Interviewer: The target is a YCII-related domain-containing protein from Alphaproteobacteria, possibly just one domain of it. Its sequence: MIQLIYLQPGERMPHLSDDEPWLTVEASADGRFLGSGYGFKPSGEGVLYVSLPESDVSIEAALAAATEWAGEQGVPHIWVRTSPD

The binder is a 125-residue nanobody that starts as: QVQLVESGGGLVQPGGSLRLSCAASGFTFSDYDMNWVRQPPGKGLEWVSDISADDGTTTYADSVEGRFTIIRDNDKKMVYLQMTSLKTEDTAVYYCARGSTKGSRPGDYIYLDYEGQGTQVTVSS

Computed backbone of the complex, before any changes:
Amino acid sequence: MIQLIYLQPGERMPHLSDDEPWLTVEASADGRFLGSGYGFKPSGEGVLYVSLPESDVSIEAALAAATEWAGEQGVPHIWVRTSPD
Amino acid sequence: QVQLVESGGGLVQPGGSLRLSCAASGFTFSDYDMNWVRQPPGKGLEWVSDISADDGTTTYADSVEGRFTIIRDNDKKMVYLQMTSLKTEDTAVYYCARGSTKGSRPGDYIYLDYEGQGTQVTVSS
Repeated sequence: MIQLIYLQPGERMPHLSDDEPWLTVEASADGRFLGSGYGFKPSGEGVLYVSLPESDVSIEAALAAATEWAGEQGVPHIWVRTSPD
Repeated sequence: QVQLVESGGGLVQPGGSLRLSCAASGFTFSDYDMNWVRQPPGKGLEWVSDISADDGTTTYADSVEGRFTIIRDNDKKMVYLQMTSLKTEDTAVYYCARGSTKGSRPGDYIYLDYEGQGTQVTVSS
């Protein structure tokens, strides 16, 4: 089950080790919601998650795309920032 | 093993130009879409551009369209990013990333192989 963790203004995501996958969805000042993340293939090779313009037009679209990737990569949390910093 | 090595970054004034290079090895280069992504200081990753393996079609983020050009050379296994009219907002570490293969699933996001250390671009007066 993928859990959404909403960051409050000024709150920071905890530091993770280099071998821990992570995934964020962050509001930007121009009104988009940008997804980014890092995970691993079964082979151990690193992979990036980067949202495309189609998925960053709303928080709902950004979270839907991020949730799909999180399920595929076994990432248990999505860190969410709903207002630009 | 897959390896992507970025180079060509540097310090440049606003309005200036740079050309980034990416040397690829360890995979059948011509089978994969290739991408540039960037990470501005203190921020997450931002997609910049894609060039298709199928037909060479290029796409760009709105913030760089008209200023940046992605180029691939399948014979040399190289990807380039020609950057012009640079702005301070373009300051970032730039990464070359392997995208999907031909015929992979369509989606609202990209799986990008993260094998490079990136190259720093700093745009400052």

Where do they meet?

Designer: Along a target strand that includes Gly46 to Ser51, and on nearby helices bearing Ser55, Ala65, Glu68, Trp69 and Glu72. Binder residues 108 to 114 lie alongside that strand, hydrogen-bonding backbone to backbone. Numbering is sequential along each chain, not an antibody scheme. Every structure and outcome here is computed, not measured.

Interviewer: After Ile110Val, does the binder hold the target more or less tightly?

Designer: Apparently neither; predicted binding looks unchanged. Valine keeps isoleucine's backbone hydrogen bond with target Val50 and its contact with Leu52, and also packs against Val50, while binder Tyr111 loses target Trp69. Either branched side chain seems acceptable. The starting design remains the reference, the best so far, on which each new design is built and judged.

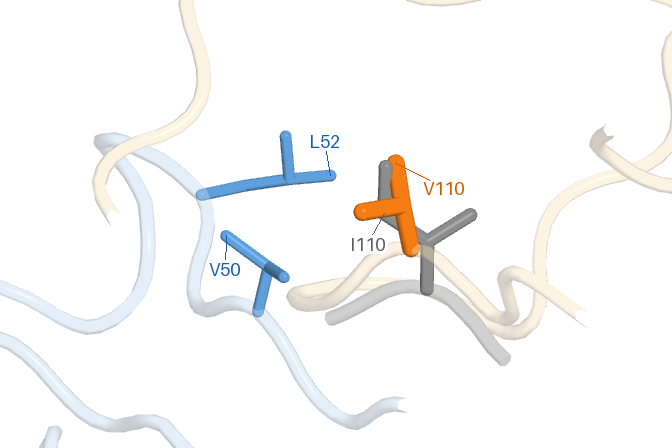
Ile110Val, with the old side chain gray, the new one orange, and target Val50 and Leu52 blue. In every panel, a dashed line is a polar contact in that particular model; some don't hold up in repeat predictions, and the text doesn't count them.

Interviewer: Is Asp108Gly a gain or a loss?

Designer: A predicted gain, and the new reference. Glycine keeps the backbone hydrogen bonds with target Leu52 and Ser55, giving up only the packing against Ser55. The contacts don't explain the gain; perhaps removing a negative charge helps near an acidic surface.

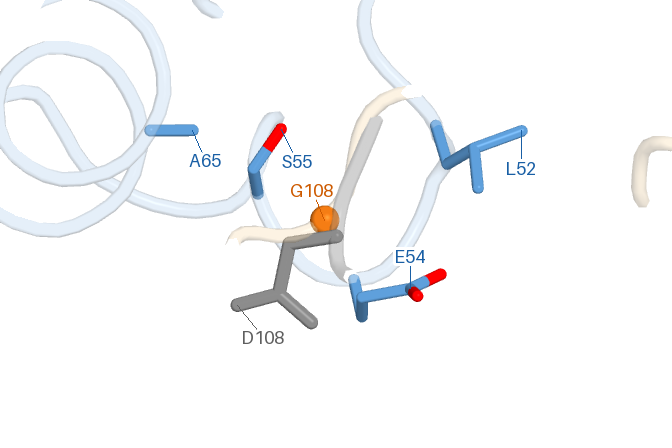
Asp108Gly beside target Leu52, Glu54, Ser55 and Ala65.

Interviewer: Does Tyr109Ile improve binding?

Designer: No, predicted binding is worse. Tyrosine rests against target Tyr49, Ala65, Glu68 and Trp69 and hydrogen-bonds to Glu72. With isoleucine, the binder cannot be placed reliably. A short, branched side chain probably cannot cover what the ring does.

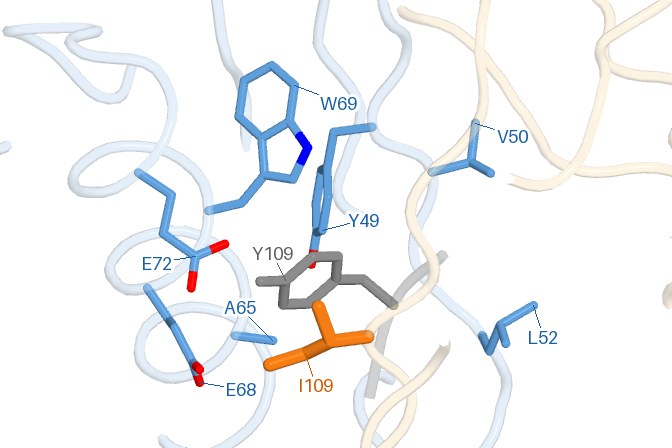
Tyr109Ile among target Tyr49, Ala65, Trp69 and Glu72.

Interviewer: In what direction, if any, does Tyr109Met move binding?

Designer: Downward, in the prediction. Methionine still reaches target Ala65 and Glu68, but loses Tyr49, Trp69 and the bond to Glu72. A flexible hydrophobic chain seems a poor substitute for a ring among those aromatic neighbours.

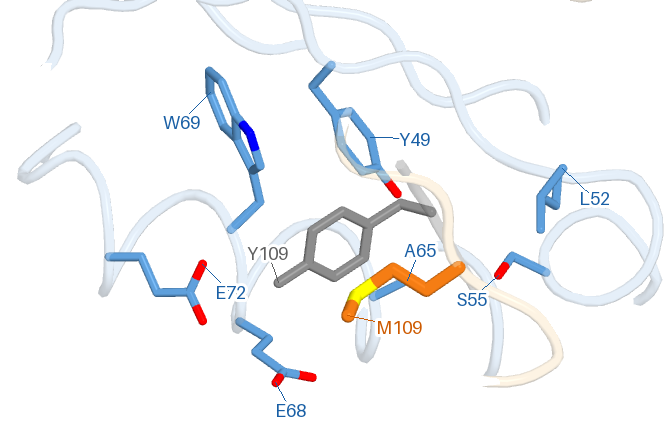
Tyr109Met with target Tyr49, Ala65, Glu68 and Trp69.

Interviewer: Does Arg105His/Asp113Gln favour or disfavour binding?

Designer: It disfavours predicted binding. Arg105 only grazes target Glu54, whereas histidine hydrogen-bonds to Glu68 and Glu72. But binder position 113 trades its salt bridge with target Lys41 for a hydrogen bond to Glu45. Losing that charge pair may outweigh the new bonds, though the edits aren't separated here.

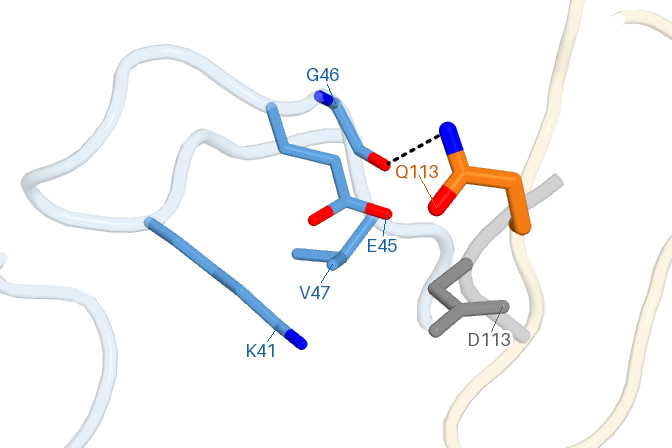
Asp113Gln beside target Lys41, Glu45, Gly46 and Val47.

Interviewer: Does Gly108Asn/Tyr109Phe make a weaker binder?

Designer: Yes, weaker as modelled. Asn108 touches target Ala65 but loses the backbone bond with Leu52. Phe109 keeps target Tyr49, Glu68 and Trp69, but leaves Ala65 and has no hydroxyl to offer Glu72. Either edit could be responsible.

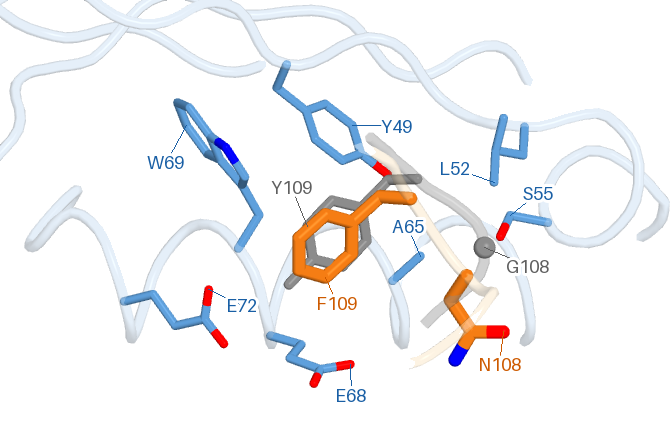
Gly108Asn/Tyr109Phe with target Tyr49, Leu52, Trp69 and Glu72.

Interviewer: After Gly108His, is binding tighter or looser?

Designer: Looser, the prediction suggests. Histidine keeps glycine's backbone bonds and adds contact with target Ala65. Elsewhere, binder Val37 loses target Val50, and binder Trp47 exchanges target Leu52 for Val50. The bulky ring may disturb how the binder sits.

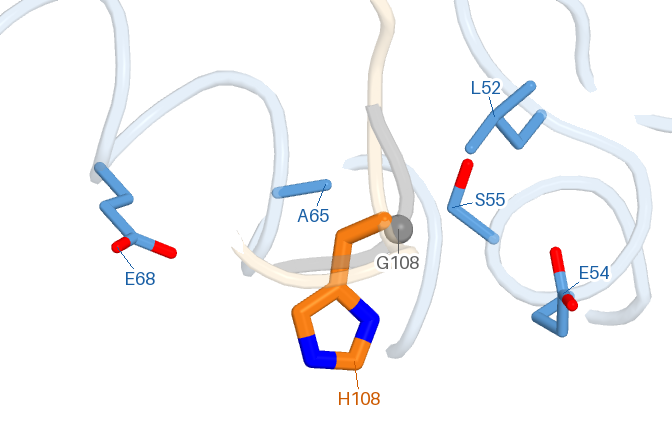
Gly108His near target Leu52, Ser55 and Ala65.

Interviewer: Is Tyr109Asp a gain or a loss?

Designer: A computed loss, with no dependable placement of the binder. Aspartate removes the ring that meets target Tyr49 and Trp69, and would presumably bring a negative charge close to Glu68 and Glu72.

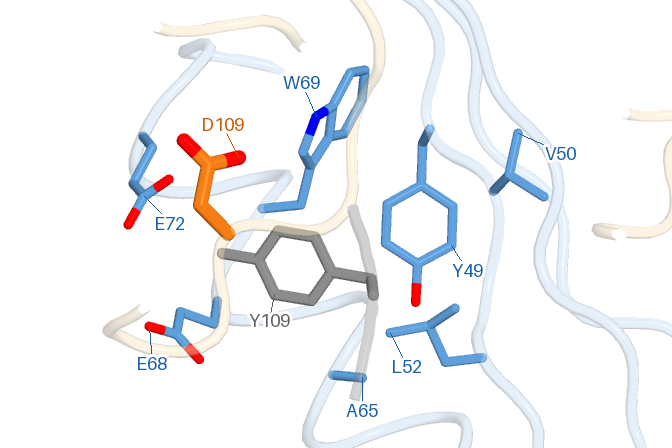
Tyr109Asp laid onto the reference pose, with target Tyr49, Glu68, Trp69 and Glu72.

Interviewer: Does Gly108Pro improve binding?

Designer: No, it's predicted to be roughly neutral, so glycine stays. Proline preserves the backbone bonds with target Leu52 and Ser55 and touches Ala65, while binder Tyr111 gains a hydrogen bond to target Gln73. Since rigid proline is tolerated, compactness may matter more here than flexibility.

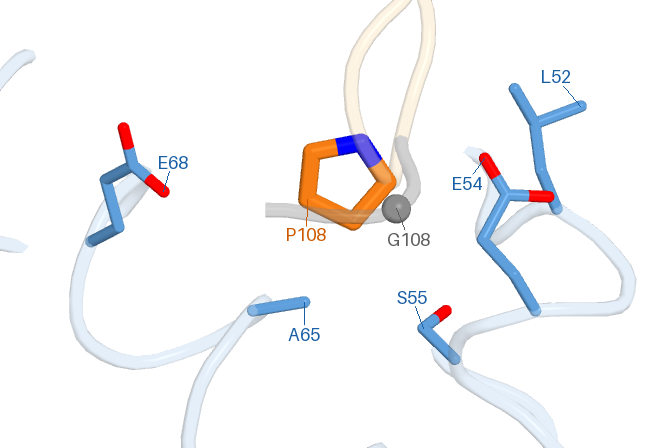
Gly108Pro beside target Leu52, Ser55 and Ala65.

Interviewer: Which way, if any, does Asp113Tyr move binding?

Designer: Downward, as computed. The salt bridge with target Lys41 disappears, and tyrosine merely brushes Glu45 and Gly46. Neighbouring binder residues both gain and lose contacts. Together with the glutamine design, this suggests that the negative charge is worth keeping.

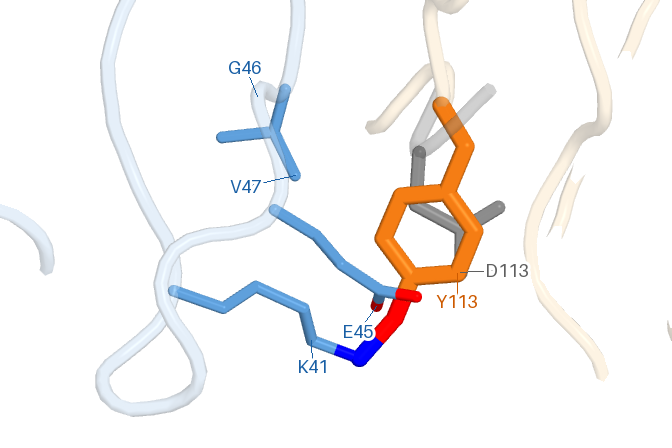
Asp113Tyr with target Lys41, Glu45 and Gly46.

Interviewer: Comment on whether Arg105Lys/Gly108Ala/Tyr109Ile/Asp113Asn favours or disfavours binding.

Designer: It strongly disfavours predicted binding. No trustworthy pose emerges, so the new contacts are unknown. Tyr109Ile is unfavourable alone, and Asn113 cannot form a salt bridge with target Lys41, but the loss can't be apportioned among the edits.

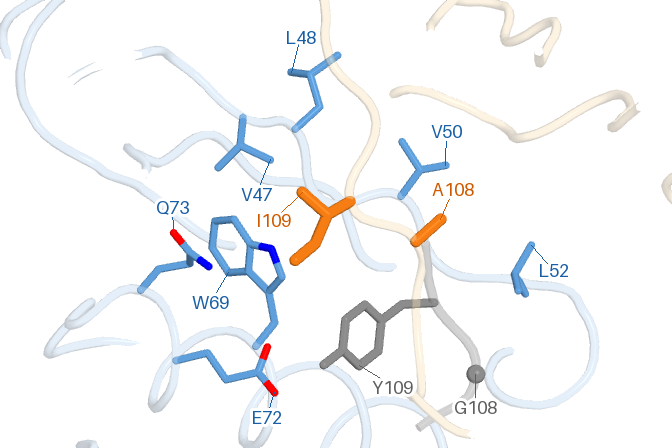
Gly108Ala/Tyr109Ile laid onto the reference pose, with target Val50, Leu52, Trp69 and Glu72.

Interviewer: Does Tyr114Thr weaken the binder?

Designer: It's not weaker, just equivalent in the prediction. Tyrosine packs against and hydrogen-bonds to target Glu45, while threonine makes no lasting contact, so that interaction seems dispensable. The reference still carries only Asp108Gly.

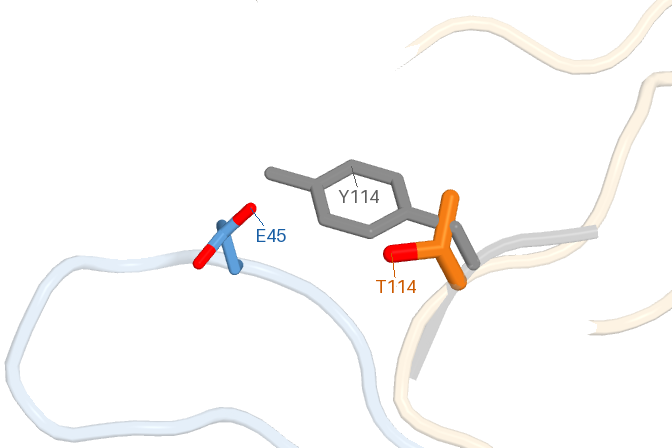
Tyr114Thr beside target Glu45.

Interviewer: After Thr101Ser/Tyr109Trp, does the binder hold on more or less tightly?

Designer: More tightly, by prediction, and this becomes the reference. Tryptophan keeps target Tyr49 and Ala65, loses the Glu72 bond, and reaches Leu23, Gly35, Ser36, Val50, Ser51 and Ala66. The binder shifts: its Leu45 meets target Trp22, its Tyr114 pairs backbones with target Gly46, and its Glu46 loses a salt bridge with target Arg32. Neither residue at binder position 101 makes steady contact, so the larger ring is a plausible cause, though it isn't isolated.

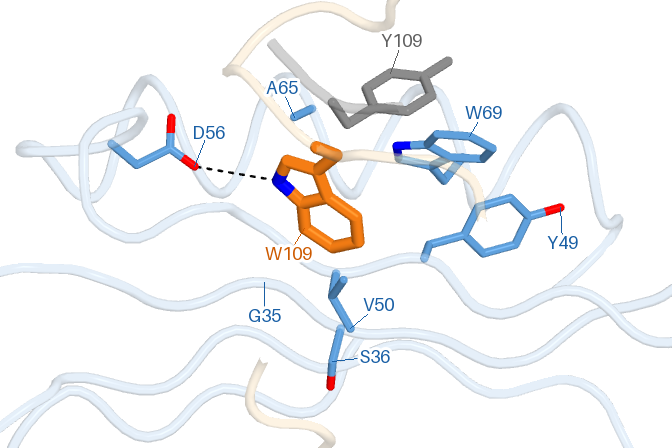
Tyr109Trp among target Gly35, Ser36, Tyr49, Val50 and Ala65.

Interviewer: Is Tyr111Ile a gain or a loss?

Designer: A modelled gain, carried forward as the reference. Isoleucine touches the same target residues as tyrosine, Val47, Tyr49 and Trp69, and binder Val37 regains target Val50. With its partners unchanged, I can only infer that a smaller side chain fits more comfortably.

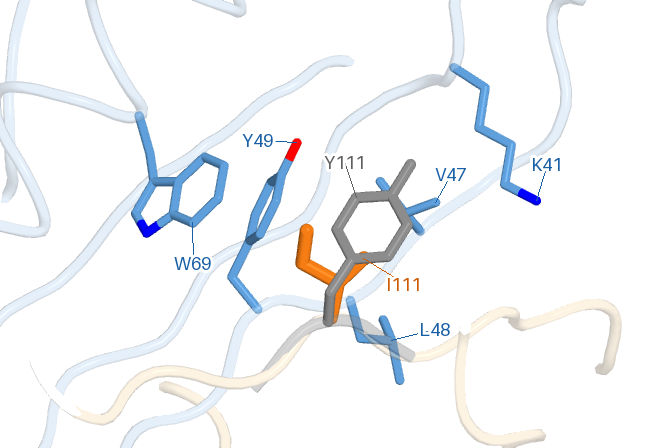
Tyr111Ile with target Val47, Tyr49 and Trp69.

Interviewer: Does Gly108Asn by itself improve binding?

Designer: No, predicted binding is about level, so glycine remains. Asparagine loses the backbone bond with target Leu52 and leans on Ser55, while binder Val37 loses target Val50. This hints that phenylalanine is the liability in Gly108Asn/Tyr109Phe, but the surrounding sequence and pose differ.

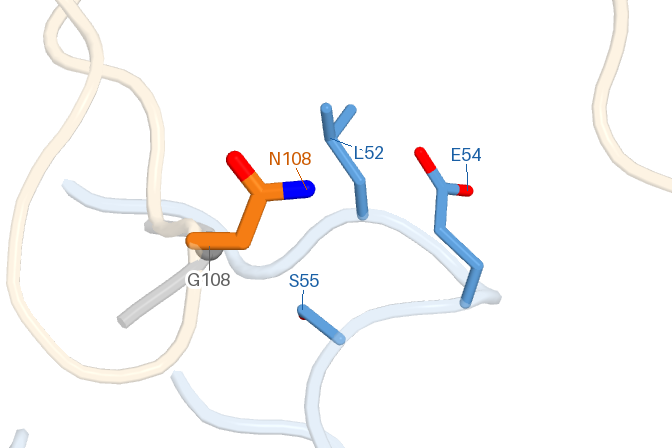
Gly108Asn near target Leu52, Glu54 and Ser55.

Interviewer: In what direction does Arg105Lys/Pro106Tyr/Trp109Tyr/Ile111Glu move binding?

Designer: Upward, as predicted, making it the reference. Binder position 105 swaps salt bridges with target Glu68 and Glu72 for packing against Leu52. Tyr106 skims target Leu52 and Glu54, where proline has no steady contact. Tyr109 covers less of the target than tryptophan but restores the Glu72 hydrogen bond. Glu111 leaves target Tyr49, keeps Val47 and Trp69, and adds a hydrogen bond to Trp69.

The pose also moves, reuniting binder Glu46 with target Arg32 while binder Gly42 and Lys43 let go of target Met13, Arg81 and Asp85. No single edit can take the credit.

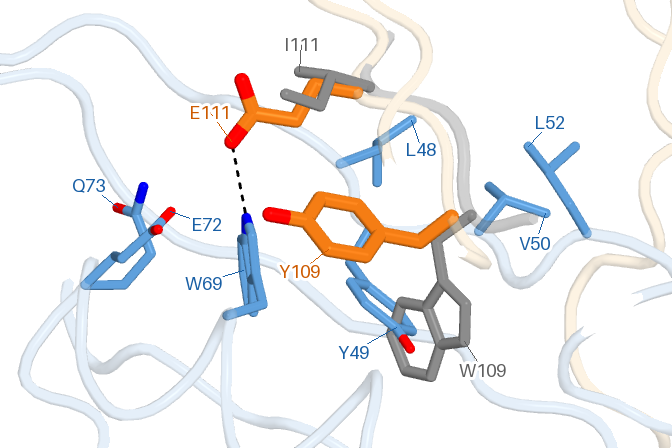
Trp109Tyr/Ile111Glu with target Tyr49, Trp69 and Glu72.

Interviewer: Does Gly108Ile favour or disfavour binding?

Designer: It disfavours modelled binding. Isoleucine keeps the backbone bond with target Leu52 and touches Ala65, but loses the bond to Ser55. The binder repositions, gaining contacts with target Pro14, His15 and Trp22 while losing the Arg32 salt bridge and Glu72 hydrogen bond. As with histidine, bulk seems hard to accommodate.

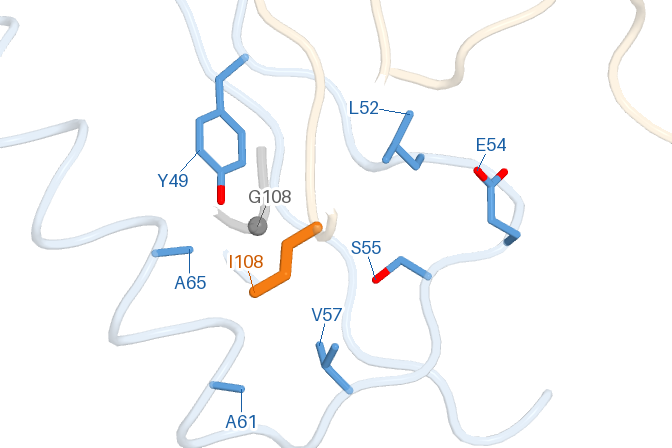
Gly108Ile beside target Leu52, Ser55 and Ala65.

Interviewer: Does Gly108Arg/Tyr109Lys make a weaker binder?

Designer: Yes, far weaker in the prediction. Arg108 forms a salt bridge with target Glu68, and Lys109 forms one with target Glu72 while still touching Tyr49 and Trp69. But the backbone bond with target Leu52 and the binder's aromatic ring are gone. Matching charges apparently cannot make up for a poorer fit, whichever edit matters more.

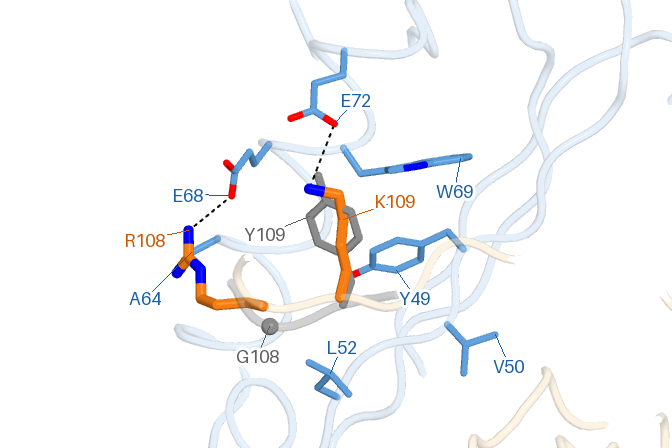
Gly108Arg/Tyr109Lys with target Tyr49, Glu68, Trp69 and Glu72.

Interviewer: After Glu111Tyr, is binding tighter or looser?

Designer: Far looser, as computed, so glutamate stays. Tyrosine still packs against target Val47 and Trp69, but hydrogen-bonds to Glu72 instead of Trp69. Glutamate's carboxylate is a natural partner for tryptophan's ring NH. Yet isoleucine also outperforms tyrosine without that bond, so tyrosine's bulk is probably part of the cost.

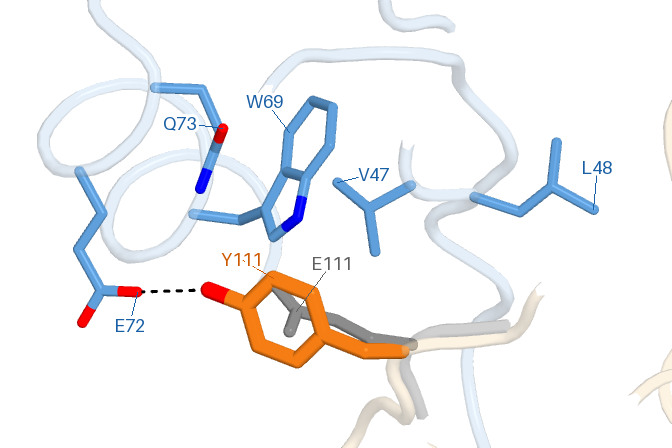
Glu111Tyr beside target Val47, Trp69 and Glu72.

Interviewer: Which design is best overall?

Designer: The one carrying Thr101Ser/Arg105Lys/Pro106Tyr/Asp108Gly/Tyr111Glu relative to the start. It is predicted to bind far better than the starting design, with a confidently modelled interface. Its sequence: QVQLVESGGGLVQPGGSLRLSCAASGFTFSDYDMNWVRQPPGKGLEWVSDISADDGTTTYADSVEGRFTIIRDNDKKMVYLQMTSLKTEDTAVYYCARGSSKGSKYGGYIELDYEGQGTQVTVSS

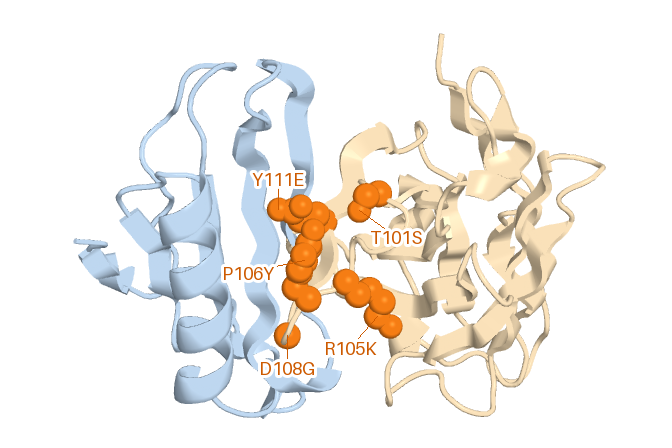
The whole final complex, target pale blue and binder pale orange, with side chains that differ from the start as orange spheres.

Interviewer: What does this target want from a binder?

Designer: The predictions favour backbone pairing of binder positions 108, 110 and 112 with target Leu52, Val50 and Leu48. Binder Leu45 and Trp47 cover that hydrophobic stretch, while binder Glu46 and Asp113 form salt bridges with target Arg32 and Lys41.

On the binder, they favour something compact and uncharged at 108, such as glycine or proline, and a large aromatic at 109: tyrosine, or tryptophan in a shifted pose. Position 110 takes isoleucine or valine, and 111 prefers glutamate or isoleucine to tyrosine. Position 114 seems tolerant, and the separate contributions of 101, 105 and 106 are unresolved.

They argue against bulk at 108, losing the ring at 109, giving up aspartate at 113, and pursuing new salt bridges at the expense of backbone pairing and aromatic packing.